# An antibody Fv against a killer toxin-like crystallin domain

The target was a Streptomyces killer toxin-like beta/gamma crystallin domain-containing protein from Streptosporangiaceae, possibly represented here by a single domain.

Target sequence: MAAAALAVGAGVTVLPAAPAWAANSECTVQNFWTTCSTGNLSAVNGWIEVTTFESYIGNPLCDASEIRWKVVDATNGHVVGRGTGATNRWRISGLTNSYYGRLDNCPRMTIRIHNS

Starting Fv: VH: DVQLQESGPSLVKPSQTLSLTCSVTGDSITSDLWSWIRKFPGNRLEYMGMVNFSGKSLYNPSLKSRISITRDTSKNQYYLDLNSVTTEDTATYYCANGALQYWGQGTLVTVSA VL: DIVLTQSPATLSVTPGNSVSLSCRASQSVSNDLYWYQQKSHESPRLLIKAASTLMSGIPSRFSGSGSGTDFTLSINSVETEDFGMYFCQQSYGFTQTFGGGTKLEIK

The predicted pose of the binder on its target:
Amino acid sequence: MAAAALAVGAGVTVLPAAPAWAANSECTVQNFWTTCSTGNLSAVNGWIEVTTFESYIGNPLCDASEIRWKVVDATNGHVVGRGTGATNRWRISGLTNSYYGRLDNCPRMTIRIHNS
Amino acid sequence: DVQLQESGPSLVKPSQTLSLTCSVTGDSITSDLWSWIRKFPGNRLEYMGMVNFSGKSLYNPSLKSRISITRDTSKNQYYLDLNSVTTEDTATYYCANGALQYWGQGTLVTVSA
Amino acid sequence: DIVLTQSPATLSVTPGNSVSLSCRASQSVSNDLYWYQQKSHESPRLLIKAASTLMSGIPSRFSGSGSGTDFTLSINSVETEDFGMYFCQQSYGFTQTFGGGTKLEIK
């Protein structure tokens, strides 16, 4: 959790959700829960890249092969990419809007999306 | 949307196995983690264990020698088997998802001679 | 196991007044602390996720605070529908545990 002070050119930034100008946004699924969503991120370079990984070594609830992820256009709800398992900066191109990443499982797995 | 319903006997004799079924509707059993919880007389709640996405189980250590939680994905059901019950196992048994957000209605099981 | 101690065991209140319920953990559970309401003949209902996040559909008069070992559920202006049992629950470890409950009763 973070509190954000969002200001153009301000020296202090605390982010409760990813502002449109952020370089990445992430979420980690709460223990025993199955989903999380990142903040929104503008595809400023025409793409969004996806990283997913296991945040907890020896997780007895599931393993990284069970990760299910997707990237959703925040302006219209369309899924523009999806996949399973761990991945590192998997690029989704041809994008012009604002997007968020989502895990549909597993507990203690992390999704991070990048626009730069 | 997700609904859970417990079924099984309401009376079990000591030393027998208590067997319960949880029927899940509104979602696939493979899309979540699935738990059993019980509530003793006097309002004490105990987490019993769960079955995960791949069908592996995790049990409360206090029960590990007596408990089995399994699932049948074709029937969209999961099960509790508690062996060698005593009167101290009298409780209301609940099924729930892993996050304990969706609960069944609960079923009272009395262990009595 | 992580022990959760709730106090008071029983809390009598006149509708319209505000109350606070306490949950203390035997070791830090970070923010992995949850609050449930259970009315007679009903299943538990999740009110507060992760110490302070109000679940969709739960009245805004409910709120949660705290982290680590000390947690509070607050109900502003208690209504007649709020009477019943309240439990805290932790998911920090892989064996989830519950507090003993607080019974909220009318006057």

The site lay mostly in loops, spanning target Gln30 to Thr34, much of Tyr56 to Arg68, and Asn105, Pro107 and Arg108. Binder residues are marked HC (heavy chain) or LC (light chain) and numbered sequentially along each chain; unmarked residues belong to the target.

All structures were predicted, and every outcome was computed from them rather than measured. Each variant was built on the incumbent, the best design so far, and compared with it.

## CDR-H2 and the surrounding interface

The first variant combined HC L33Y with LC F94L, and the modelled interaction became much weaker. HC Leu33 had rested against Phe32, Leu61 and Pro107. Tyrosine kept Pro107, reached Thr34 and hydrogen-bonded to the Leu61 backbone, but left Phe32. LC Phe94 had covered Phe32, Tyr56, Pro60 and Leu61, whereas leucine retained only Pro60. Either edit could have spoiled the fit to this hydrophobic patch.

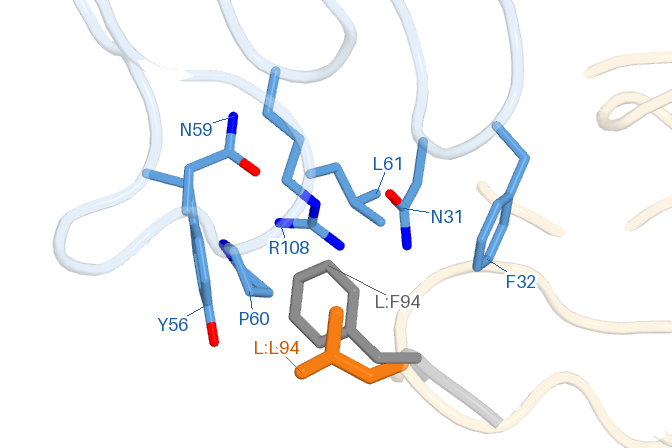
LC F94L is shown near Phe32, Tyr56, Pro60 and Leu61, with the old side chain gray, the new one orange and target residues blue. Each close-up shows one of several predicted models, with close polar atoms joined by dashes; the description keeps to bonds found in a majority of the models.

HC L58N with LC K49Q strengthened the modelled interaction, and both edits were carried forward. HC Asn58 settled against Pro60 and Leu61, which leucine had only grazed. In the framework, LC Gln49 lay against Trp33 as lysine had, perhaps sparing the cost of burying a charge. Elsewhere, HC Tyr47 met Phe32 and HC Ser54 hydrogen-bonded to Glu66, while HC Asn52 lost its bond to the Pro60 backbone. Neither edit could be credited alone.

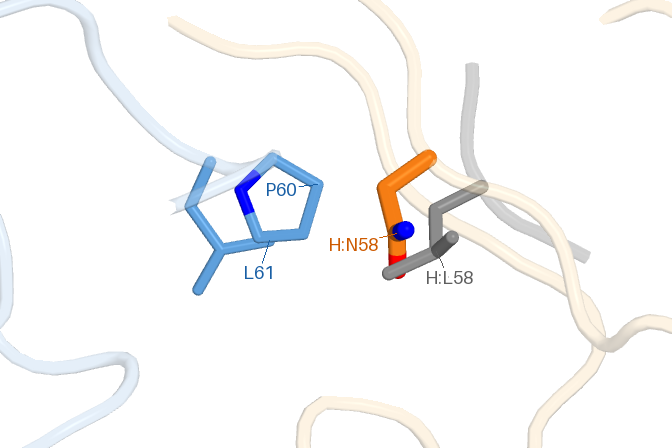
HC L58N is shown beside Pro60 and Leu61.

With HC F53Y and HC Q101E, the modelled interaction got weaker. HC Phe53 had contacted Cys62, Glu66, Asn105 and Cys106; tyrosine kept only Asn105 and added Thr34. HC Glu101 stayed against Trp33, as glutamine had. The altered ring contacts or the new charge beside the indole may have been responsible.

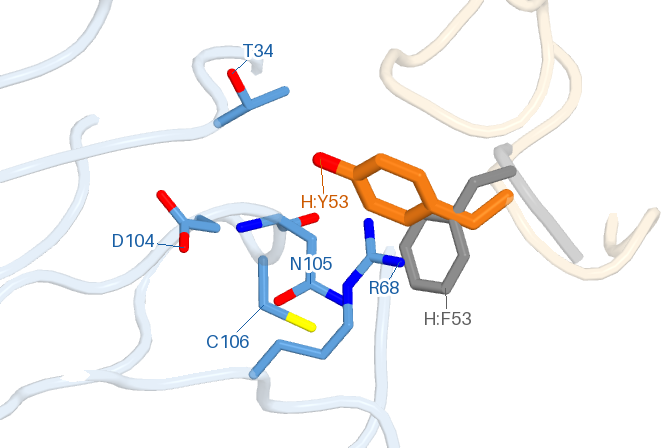
HC F53Y is shown near Thr34, Asn105 and Cys106, with the old binder laid onto the new pose.

Pairing HC G98T with LC S91K weakened the modelled interaction sharply. Threonine pressed against Phe32, which the CDR-H3 glycine had scarcely reached. LC Lys91 kept serine's backbone hydrogen bond to Asn31 and also leaned on Phe32. HC Tyr47 lost that ring and HC Asn58 lost Pro60, suggesting that the added bulk displaced existing contacts.

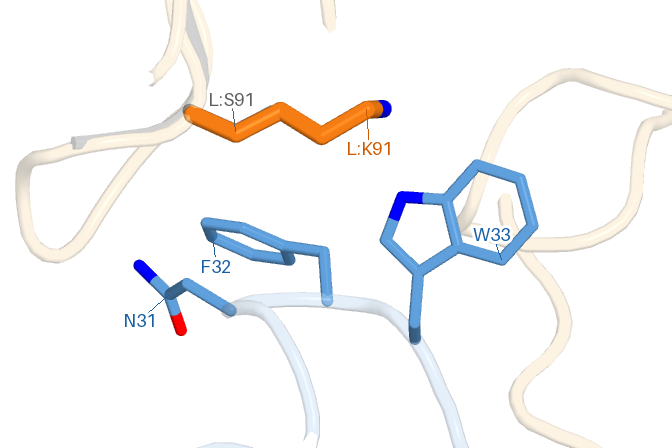
LC S91K is shown with Asn31, Phe32 and Trp33.

Next came HC F53S and LC F94Y, which made the modelled interaction stronger and entered the incumbent together. Serine gave up the broad contacts of HC Phe53 and only brushed Arg68 and Asn105, while neighbouring HC Ser54 nestled against Glu66. LC Tyr94 preserved phenylalanine's contacts with Asn31, Asn59, Pro60, Leu61 and Arg108, and added a hydrogen bond to Arg108. That bond, the extra room in CDR-H2, or both could explain the gain.

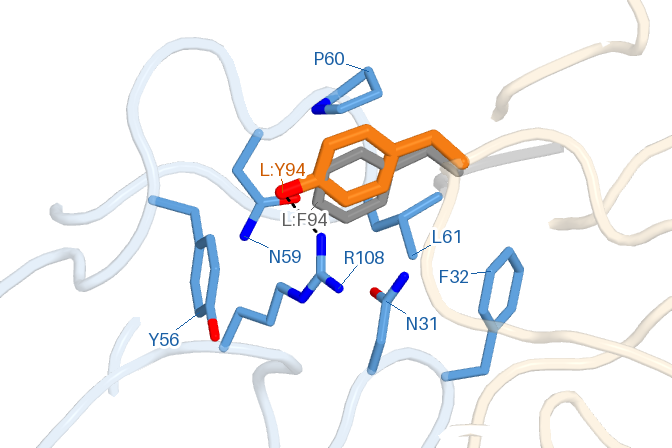
LC F94Y is shown near Asn31, Pro60, Leu61 and Arg108, with the old binder laid onto the new pose.

## The light-chain loops and CDR-H1

LC T53P with LC G93L left the modelled interaction about the same, so the incumbent stayed. Neither residue at LC position 53 touched the target consistently. LC Leu93 only skimmed Asn31 and Phe32, and the backbone hydrogen bonds from LC positions 92 and 93 to Asn31 disappeared, apparently at little cost.

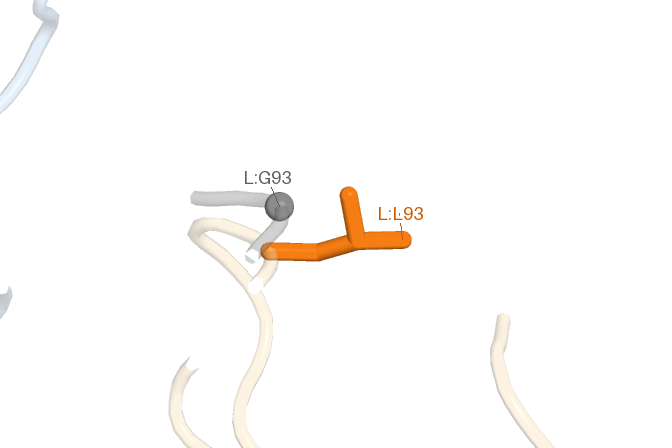
LC G93L is shown with no target residue close enough to be drawn.

A variant carrying HC L33F and LC Y34W had a much weaker modelled interaction. HC Phe33 touched Thr34, Leu61 and Pro107 but lost leucine's contact with Phe32. LC Trp34 still lay against Trp33, without the hydrogen bonds tyrosine had made to Gln30 and Trp33. Larger rings seemed a poor trade for those specific contacts.

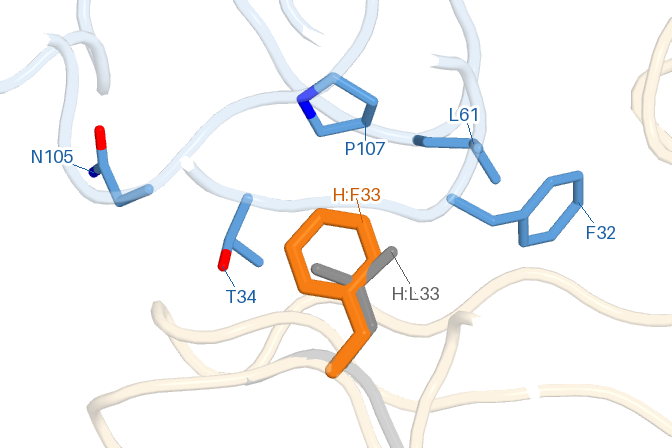
HC L33F is shown among Phe32, Thr34, Leu61 and Pro107.

After LC S91G and LC Y94R, the modelled interaction was far weaker. Glycine lost serine's backbone bond to Asn31. Arginine bonded to the Gly58 backbone but kept only Pro60 of tyrosine's partners. The salt bridge from LC Asp32 to Arg108 also vanished. A more flexible CDR-L3, or repulsion between the new arginine and Arg108, was a plausible cause.

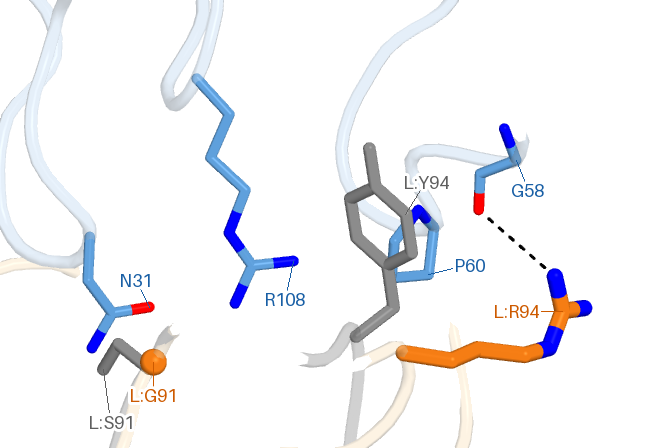
LC Y94R and LC S91G are shown near Asn31, Gly58, Pro60 and Arg108, with the old binder laid onto the new pose.

## The surroundings of Phe32 and the acidic edge

HC D32L together with HC G98S gave a weaker modelled interaction. HC position 32 remained marginal to Thr34. Unlike glycine, HC Ser98 sat against Phe32 and hydrogen-bonded to its backbone, but HC Leu33 exchanged Phe32 for Thr34 and HC Asn58 lost Pro60. Even a small side chain at HC position 98 may have disturbed the fit.

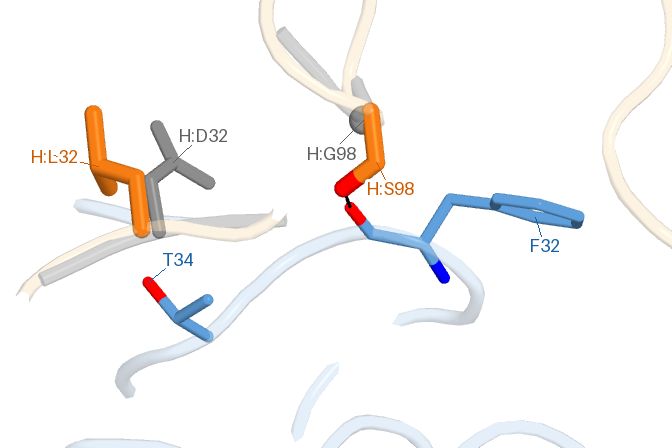
HC G98S and HC D32L are shown with Phe32 and Thr34.

Under HC K56R and LC Q96M, the modelled interaction was essentially unchanged, and neither edit was kept. HC Lys56 had formed a salt bridge with Asp63; arginine formed one with Glu66, which lost its hydrogen bond from HC Ser54. LC Met96 contacted Phe32 as glutamine had. Both edits looked like roughly even exchanges.

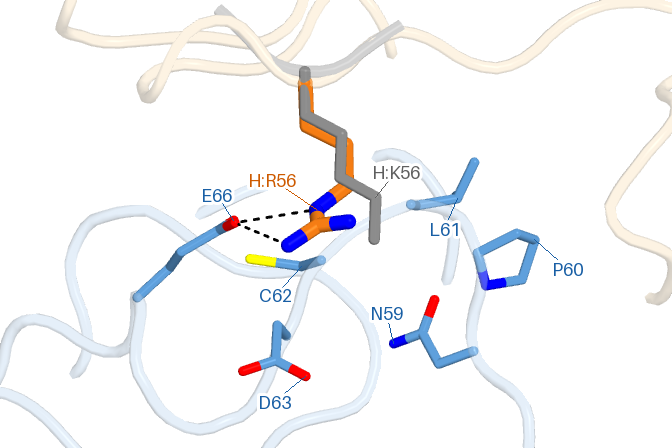
HC K56R is shown near Leu61, Asp63 and Glu66.

HC G98W and HC Q101L greatly weakened the modelled interaction. Glycine had lain at the edge of Phe32 and glutamine against Trp33, but the variant could not be placed reliably, so no new contacts explained the result. Crowding by tryptophan remained a guess.

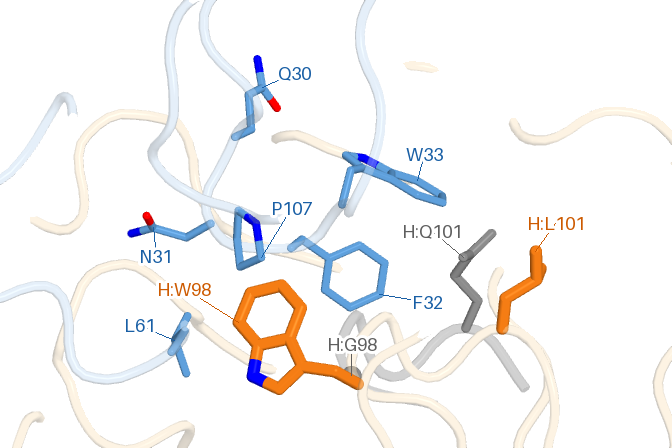
HC G98W and HC Q101L are shown with Asn31, Phe32 and Trp33.

When HC L33W accompanied LC Q96M, the modelled interaction became much weaker. Tryptophan kept leucine's partners, Phe32 and Pro107, and added Thr34, Leu61 and Cys62. However, HC Tyr47 left Phe32 and HC Asn52 lost its hydrogen bond to Glu66. LC Met96 again touched Phe32 and had been tolerated earlier, so the tryptophan was the likelier cause, perhaps by wedging its neighbours away.

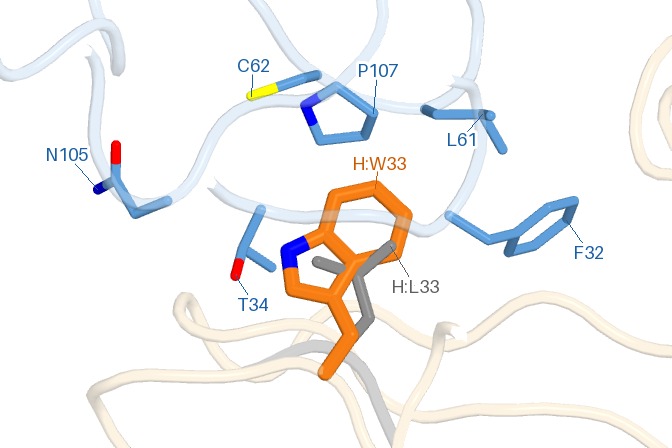
HC L33W is shown among Phe32, Thr34, Leu61, Cys62 and Pro107.

The reversion HC N58L, combined with HC A99S, made the modelled interaction weaker. HC Leu58 still met Pro60 and Leu61, and HC Ser99 preserved alanine's backbone bond to Phe32 and its contact with Trp33. These local contacts did not explain the decline. Losses appeared elsewhere, including HC Tyr47 against Phe32 and HC Gln101 against Trp33.

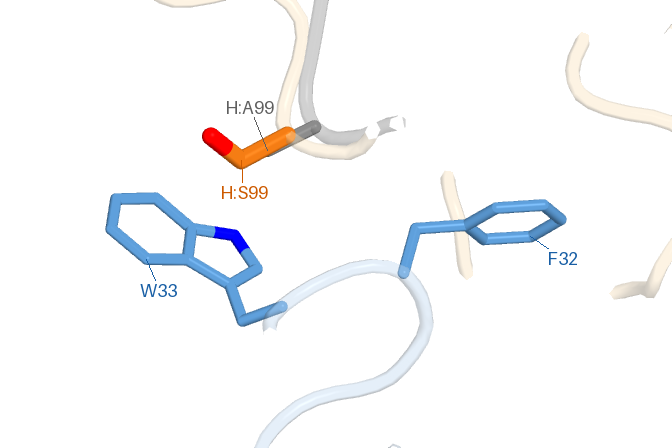
HC A99S is shown beside Phe32 and Trp33.

## CDR-L3 and the rim of the site

LC Q49P and LC G93D produced no clear change in the modelled interaction and were not retained. Proline largely withdrew from Trp33, where glutamine had rested. Aspartate lost glycine's backbone bond to Asn31 and only grazed Asn31 and Phe32. Neither former contact appeared essential.

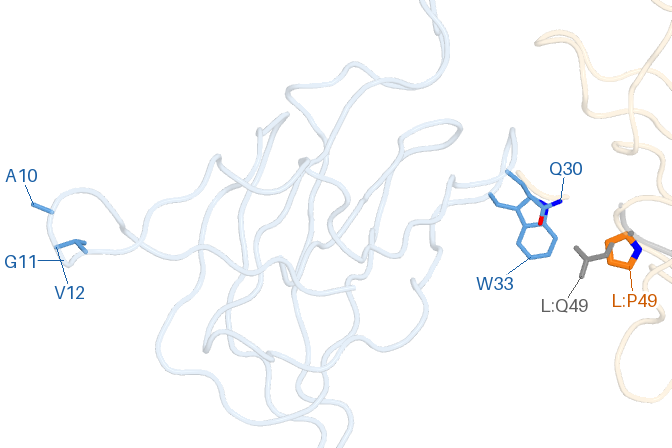
LC Q49P is shown near Val12, Gln30 and Trp33.

With HC K56R and LC Y94D, the modelled interaction held about level, leaving the incumbent in place. Arginine again moved the salt bridge from Asp63 to Glu66. LC Asp94 shed most of tyrosine's contacts, including the Arg108 hydrogen bond, but kept Pro60 and bonded to Tyr56. That new bond may have compensated, and a ring was apparently not required here.

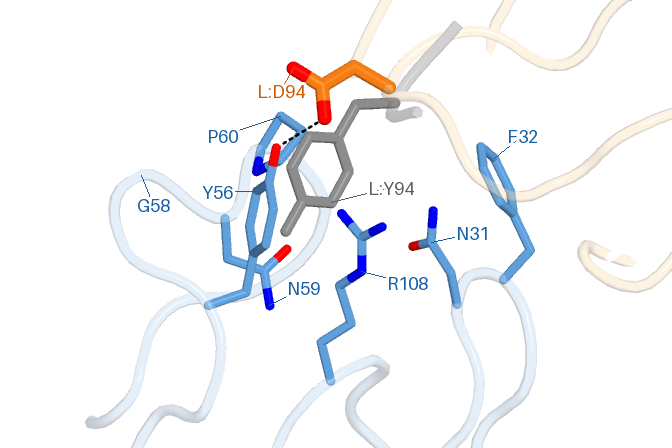
LC Y94D is shown with Tyr56, Pro60 and Arg108.

HC K56P plus the reversion LC Y94F left the modelled interaction far weaker. Proline lost lysine's salt bridge to Asp63, and HC Asn52 and HC Ser54 lost their hydrogen bonds to Glu66. LC Phe94 kept the ring contacts but could not supply the hydroxyl bond to Arg108. Since the aspartate variant had tolerated losing that bond, disruption of CDR-H2 by proline seemed the likelier explanation.

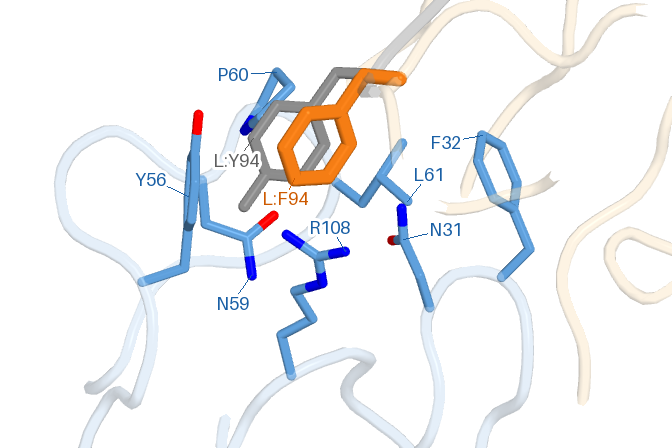
LC Y94F is shown among Tyr56, Pro60, Leu61 and Arg108.

## The whole interface

The best design came from the fifth variant and carried HC F53S, HC L58N, LC K49Q and LC F94Y. Its modelled interaction was stronger than that of the starting Fv, and its interface was predicted with confidence.

Final Fv: VH: DVQLQESGPSLVKPSQTLSLTCSVTGDSITSDLWSWIRKFPGNRLEYMGMVNSSGKSNYNPSLKSRISITRDTSKNQYYLDLNSVTTEDTATYYCANGALQYWGQGTLVTVSA VL: DIVLTQSPATLSVTPGNSVSLSCRASQSVSNDLYWYQQKSHESPRLLIQAASTLMSGIPSRFSGSGSGTDFTLSINSVETEDFGMYFCQQSYGYTQTFGGGTKLEIK

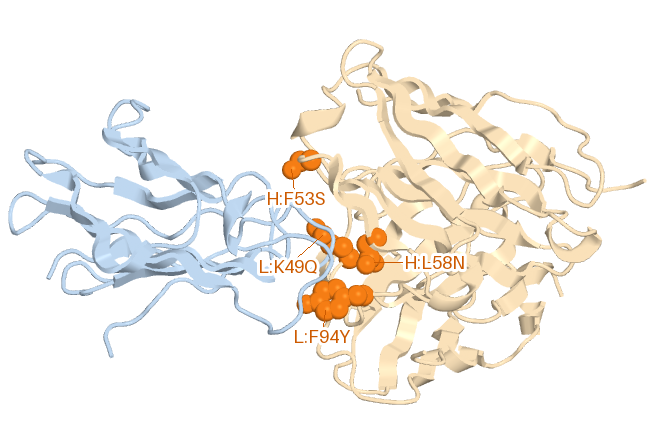
The final complex is shown with the target pale blue, the binder pale orange and the side chains that differ from the start as orange spheres.

The predictions favored a close, uncrowded fit around Phe32 and Trp33, although paired edits left each position's role an inference. That fit came from aliphatic HC Leu33, small HC Gly98 and HC Ala99, neutral HC Gln101 and LC Gln49, and hydrogen-bonding LC Tyr34. In CDR-H2, they favored small or polar residues (HC Asn52, Ser53, Ser54 and Asn58) and a positive charge at HC position 56 facing Asp63 or Glu66. In CDR-L3, they favored LC Ser91 beside Asn31 and LC Tyr94 spanning Pro60 and Arg108, with aspartate a tolerated substitute for the tyrosine.

The predictions disfavored variants with aromatics at HC position 33, any tested side chain at HC position 98, proline at HC position 56, or positive charge at LC positions 91 and 94. Around Phe32, preserving the existing fit fared better than adding bulk to make new contacts.